The target is the flagellar protein FlgN from unclassified Roseateles.

Target sequence: MNLADILRLLLTDMQADLRSYARLHGLLDDQLAAITQQRGDELQGIATQVTALVDELDGRRDQRRRLVATMLGRKHELSMNEALERLPSKAASVLRDAWQALEQAVQLAKQLNARNCELIVEQHALMQRLLGSNQDTYAEL

Starting minibinder sequence: MKDFKELVKEFYENEEVDVKELYEFAKKLYDESEADEETEKEFKLAEKIYKELKENGFDSEAIKYAVYLLIISILLMQLNNVLKKQ

In silico complex, binder last:
């Protein structure tokens, strides 16, 4: 496999990840809405789709790491940015732009994930308070 | 390496799950996860809610929903772990 083939595969892989992150961002927004509305039936379907995306993203990360290792001869574990610095500038600019977009997509996914985790904590705390209150009131009814 | 994906597939394919089965699934998912401190706190809270309602002989939609949220929090922790590697 020559360098041009490796670079083509890297770009294709990054573009696929960008599409997967766009879907993930939408699913995390749908998840927020479903939690807020307590729509448990929707949560299961969203969870299945998120799990499939996580598997895809993890698999592409592994493939991307193998491609970088092949390109650099497997002597060092370098970041993607460091690997791109070793390429001719014209080839690197297309990949660098895609990589920057992917880094931004990852940061947004982290923010949305943290937002949803915080909501779940709040929902569980509310349920605990209501169950304690309901235990006292329920016994009277 | 019994992985998270297979556990979630099993959950999705079980259309009629009572509260006990749902909670036992959440425990398996938690045991297979590398839970952080916040996820551990959520698991213990949901366990307390489940225990209180079971001791009172109450099987409600609220208990099921609380366990669904626990499962989701574990899945979001898995997502966070993948995002950290990116």
């Amino acid at each position: 496999m020559n360098l041009a083939d490796i670079l083509r595969l890297l770009l294709t892989d990054m573009q696929a990840d960008l599409r997967s992150y766009a879907r993930l961002h939408g699913l995390l927004d749908d998840q927020l809405a479903a939690i807020t509305q307590q729509r448990g039936d929707e949560l299961q379907g969203i969870a299945t789709q998120v799990t499939a995306l996580v598997d895809e993203l993890d698999g592409r990360r592994d493939q991307r790491r193998r491609l970088v290792a092949t390109m650099l001869g497997r002597k060092h574990e370098l970041s993607m940015n460091e690997a791109l610095e070793r390429l001719p500038s014209k080839a690197a600019s297309v990949l660098r732009d895609a990589w920057q977009a992917l880094e931004q997509a990852v940061q947004l996914a982290k923010q949305l994930n943290a937002r949803n985790c915080e909501l779940i904590v709040e929902q569980h705390a509310l349920m605990q308070r209501l169950l304690g209150s309901n235990q006292d009131t329920y016994a009277e009814l | 390496m019994k992985d998270f994906k297979e556990l979630v597939k099993e959950f999705y394919e079980n259309e009629e799950v009572d509260v006990k089965e749902l909670y036992e699934f959440a425990k398996k998912l938690y045991d297979e996860s590398e839970a952080d401190e916040e996820t551990e706190k959520e698991f213990k809270l949901a366990e307390k809610i489940y225990k209180e309602l079971k001791e009172n002989g109450f099987d409600s939609e609220a208990i099921k929903y609380a366990v669904y949220l626990l499962i989701i929090s574990i899945l979001l922790m898995q997502l966070n772990n993948v995002l950290k590697k990116q």

All structures and binding outcomes described here are computational predictions, and none has been measured.

The first candidate, I72L+L79I, is expected to be a weaker binder than the starting design. Binder Leu72 keeps the contacts with the target's Leu43 and Ile120 and adds Gln31 and Ile35. Ile79, however, gives up the target's Leu24, Leu28 and Val54, touching Val50 and Asn113 instead. Branching near the backbone may keep isoleucine from reaching that hydrophobic patch, although the pair does not isolate the cause.

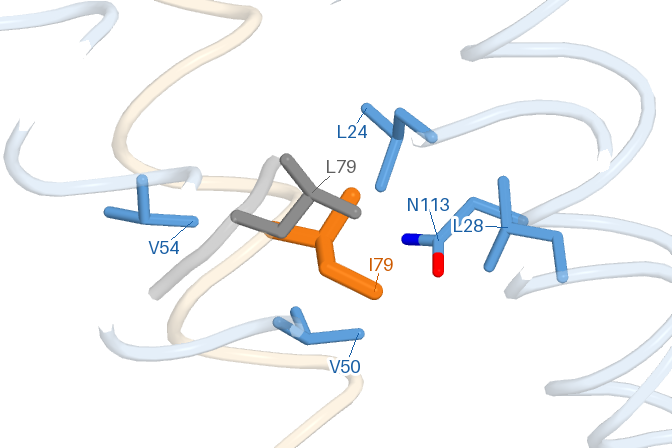
L79I beside target Leu24, Leu28, Val50, Val54 and Asn113, with the old side chain in gray, the new one in orange and target residues in blue. These views use one predicted model apiece and draw its polar contacts as dashes; the text goes by what most predictions agree on, which may be fewer bonds.

L76T+L83N is predicted to destabilize the complex severely. In the starting design, binder Leu76 lies against the target's Gln31, Asn113, Asn116 and Cys117, and binder Leu83 against Tyr21, Ala109 and Lys110. With smaller, polar side chains at both of these fourth-helix positions, no reliable binding arrangement emerges. Either mutation could be responsible.

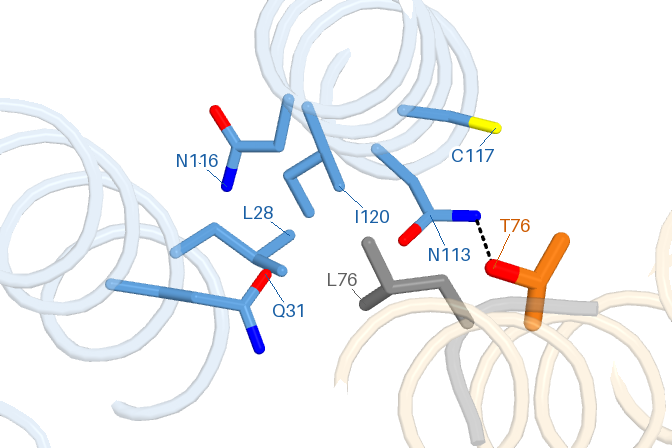
L76T with target Gln31, Asn113, Asn116 and Cys117.

With F11Y+L83H, predicted affinity is far lower. Binder Phe11, which rests on the target's Gln44 from the first helix, gains a hydroxyl, while Leu83 becomes a polar ring. The complex cannot be modelled with confidence, and suspicion falls on position 83, shared with the previous candidate.

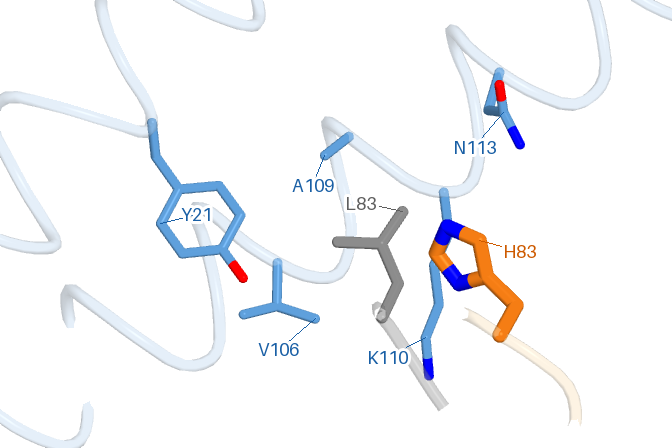
L83H overlaid on the earlier pose, near target Tyr21, Ala109 and Lys110.

Computed binding goes down sharply with L83R. This single mutation is enough to leave the binder without a dependable placement. The target's Tyr21 ring, Ala109 methyl and Lys110 carbon chain probably form a nonpolar seat that suits leucine and poorly accommodates a long, charged arginine.

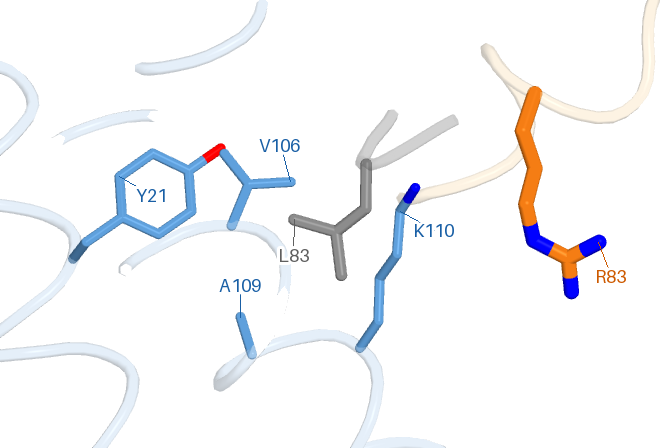
L83R overlaid on the earlier pose, near target Tyr21, Val106, Ala109 and Lys110.

N56K+Y68K is computed to be favorable and becomes the incumbent. Binder Asn56, in the third helix, only grazes the target's Gln135, whereas Lys56 lies against it and hydrogen-bonds to the backbone of Leu131. In the fourth helix, binder Tyr68 hardly meets the target's Gln44, whereas Lys68 contacts Gly40 and bonds to its backbone. Flexible lysines are well suited to reaching exposed carbonyl oxygens, but the gain cannot be assigned to either one.

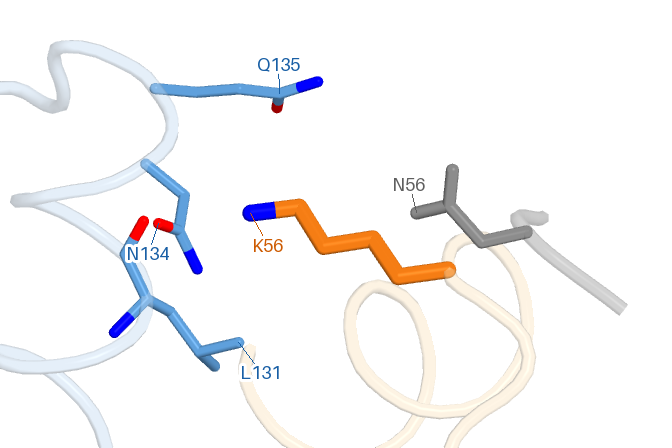
N56K near target Leu131, Asn134 and Gln135, with the old binder overlaid on the new pose.

S73Y is predicted to stabilize the complex greatly, and it joins both lysines in the incumbent. Binder Ser73 touches only the target's Ile120, while Tyr73 spreads across Cys117, Ile120 and Val121. The ring probably covers a hydrophobic stretch of target helix that serine leaves bare. Binder Glu42 also regains packing against the target's His124.

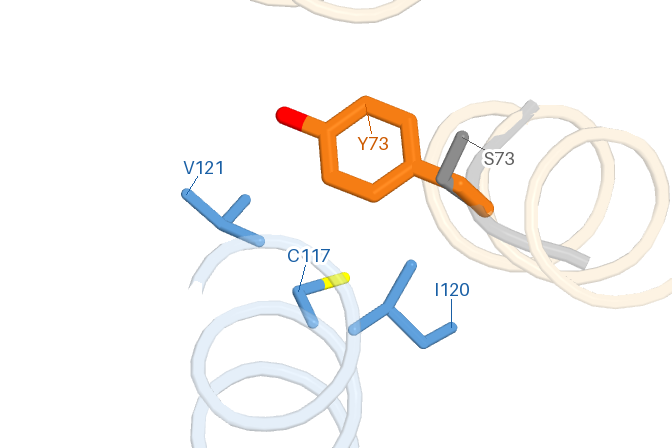
S73Y with target Cys117, Ile120 and Val121.

Predicted affinity is essentially unchanged by M77K+K84N, so the incumbent stands. Binder Met77 rests on the target's Cys117, which Lys77 only brushes, and position 84 hardly reaches the target's Lys110 with either side chain. Both positions appear peripheral.

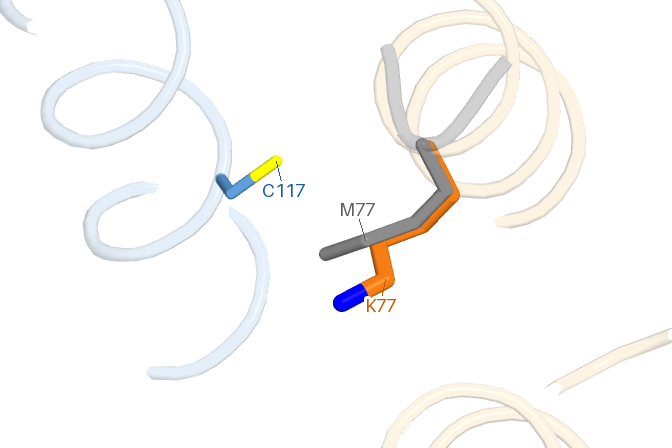
M77K beside target Cys117.

L76N+V82F is computed to be neutral and is not retained. Binder Asn76 loses leucine's contact with the target's Asn116, but its amide hydrogen-bonds to Gln31 and Asn113. Binder Phe82 extends beyond the target's Val54 to Leu57, Asp58 and Arg61, while binder Leu79 loses Val54. Position 76 can therefore be polar in this combination, perhaps because its neighbors offer hydrogen-bonding partners.

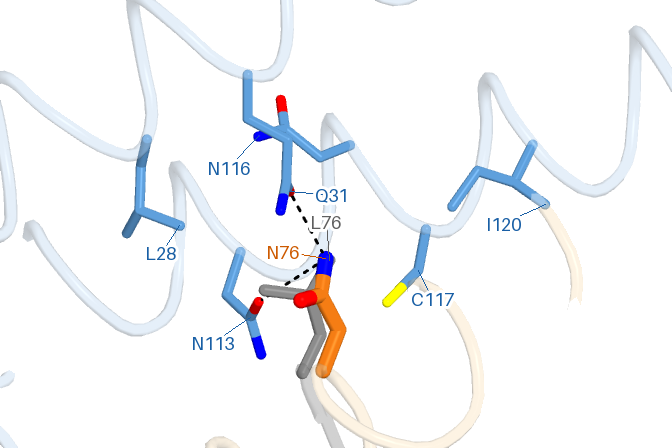
L76N with target Gln31, Asn113, Asn116 and Cys117.

Computed binding holds steady with K48R, leaving the incumbent in place. Lysine and arginine at this third-helix position both merely skim the target's Gln128, so exchanging one positive group for another offers little.

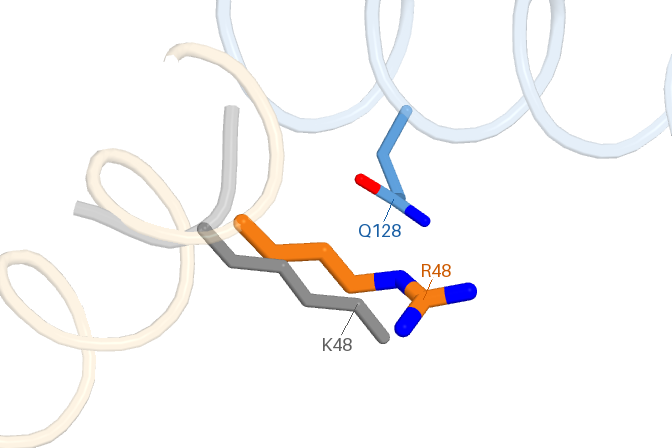
K48R beside target Gln128.

On its own, V82F is expected to bind about as well as the incumbent and is set aside. The ring adds the target's Leu57 and Asp58 to valine's contact with Val54. Meanwhile, binder Leu79 loses the target's Leu28 and Val54, and binder Lys85 no longer packs against Arg61. The extra bulk seems to gain contact at its neighbors' expense.

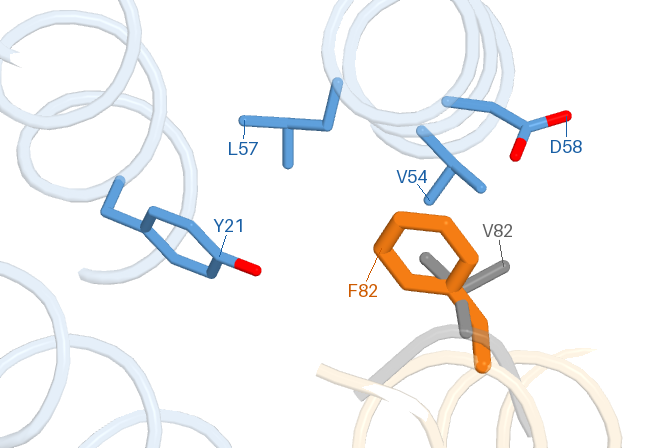
V82F with target Tyr21, Val54, Leu57 and Asp58.

L45M+L83E is computed to be highly unfavorable. Binder Leu45 normally lies against the target's His124 and Gln128, but this candidate has no trustworthy bound structure in which to judge methionine. Glutamate at 83 is the likelier cause, since every polar or charged replacement tried there accompanies the same collapse. The target's nearby Lys110 evidently does not rescue a negative charge.

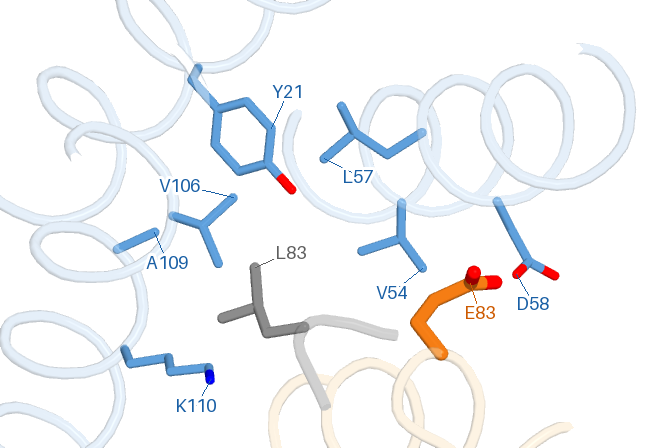
L83E overlaid on the earlier pose, near target Tyr21, Val106, Ala109 and Lys110.

Y12M makes no clear difference to predicted affinity and is not carried forward. Binder Tyr12 covers the target's Gln44, Gly45 and Thr48, while methionine keeps only Thr48. The ring's broader coverage of this small, largely polar surface appears dispensable.

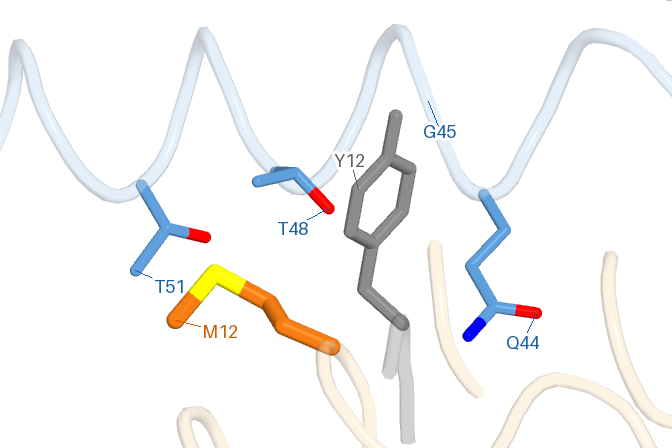
Y12M with target Gln44, Gly45, Thr48 and Thr51.

Y12M+I49T is predicted to leave the complex about as stable as before, and the incumbent remains. Here binder Met12 touches the target's Gln44, Ala47 and Thr48. Binder Thr49 keeps isoleucine's contact with the target's Met127, loses His124 and hydrogen-bonds to Gln128. Binder Ala46 now meets His124, so the new bond and local repacking may offset the smaller side chain.

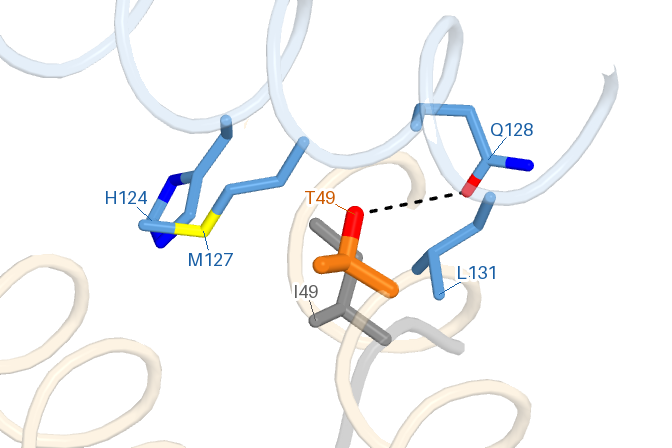
I49T with target His124, Met127, Gln128 and Leu131.

Predicted affinity is lower with Y73V, and tyrosine stays. Like the original serine, binder Val73 reaches only the target's Ile120, giving up Cys117 and Val121. Nonpolar character alone seems insufficient, and the side chain probably needs the size to span the patch.

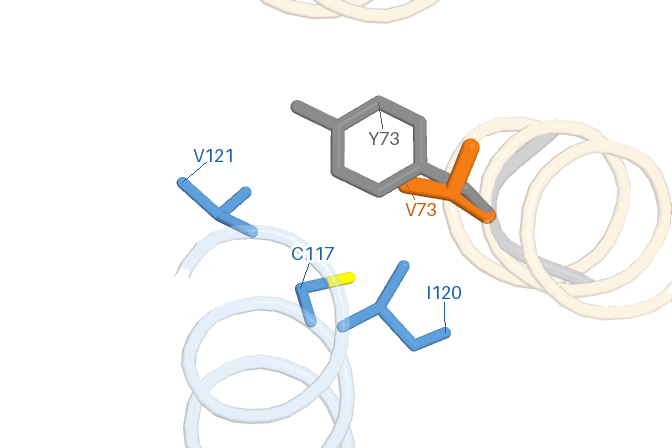
Y73V with target Cys117, Ile120 and Val121.

E15K+E61K leaves computed binding level and is not adopted. Binder positions 15, in a loop, and 61, in the fourth helix, make no lasting contact with the target before or after, which probably explains why reversing their charges matters so little.

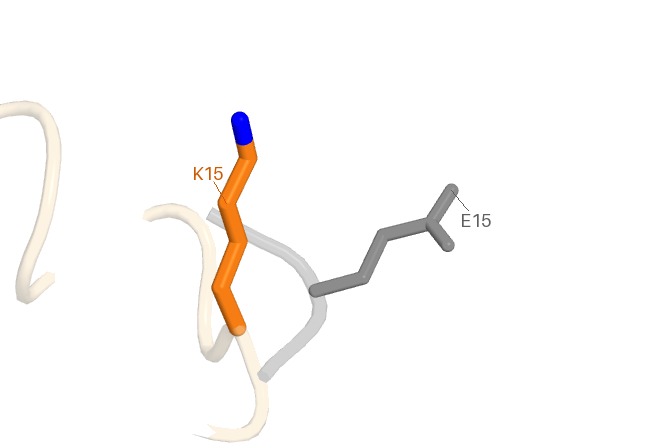
E15K, with no target residue close enough to be drawn.

Y65L is expected to be neither a stronger nor a weaker binder, so the incumbent is kept. Binder Tyr65 hydrogen-bonds to the target's Gln123 and the backbone of Ile35, and lies against Gln38, Gly40, Leu43 and Met127. Leucine retains only Gln38. The contacts do not explain why so large a loss is tolerated.

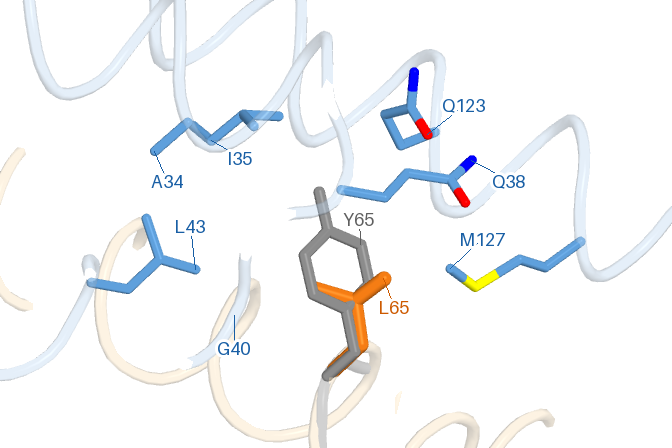
Y65L with target Ile35, Gln38, Gly40, Leu43, Gln123 and Met127.

The best design overall is N56K+Y68K+S73Y, which has a confidently modelled interface and is expected to be a much stronger binder than the starting design.

Final sequence: MKDFKELVKEFYENEEVDVKELYEFAKKLYDESEADEETEKEFKLAEKIYKELKEKGFDSEAIKYAVKLLIIYILLMQLNNVLKKQ

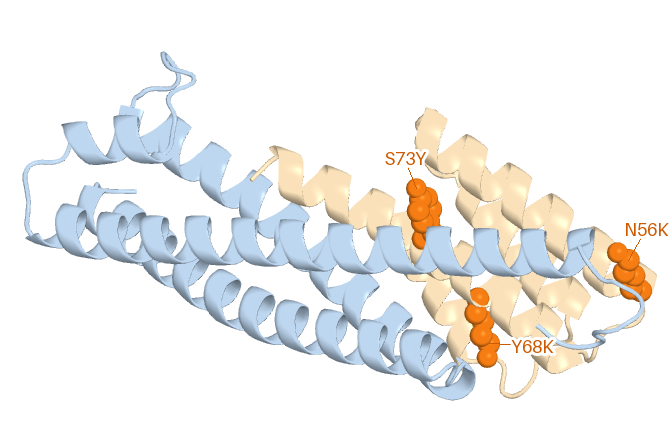
The whole final complex, with the target in pale blue, the binder in pale orange and the side chains from N56K, Y68K and S73Y as orange spheres.

The predictions favor a binder whose fourth helix lays a largely hydrophobic face along the target's helices. They favor leucine at 83 against the target's Tyr21, Ala109 and Lys110, and a large ring such as tyrosine at 73 across Cys117, Ile120 and Val121. Binder Leu79, reaching the target's Leu24, Leu28 and Val54, is worth keeping together with Ile72. Binder Leu69, against the target's Ile35 and Ile120, also lies on this face but is untested. Toward the edges, the predictions favor the pair of lysines at 56 and 68, within reach of the target backbone at Leu131 and Gly40.

Binder positions 12, 48, 49, 65, 76, 77, 82 and 84 tolerate at least one alternative, some only tested in pairs, without predicted gain. The predictions argue against polar or charged side chains at 83, small ones at 73 and the I72L+L79I exchange, and they show no benefit from the charge reversals away from the interface.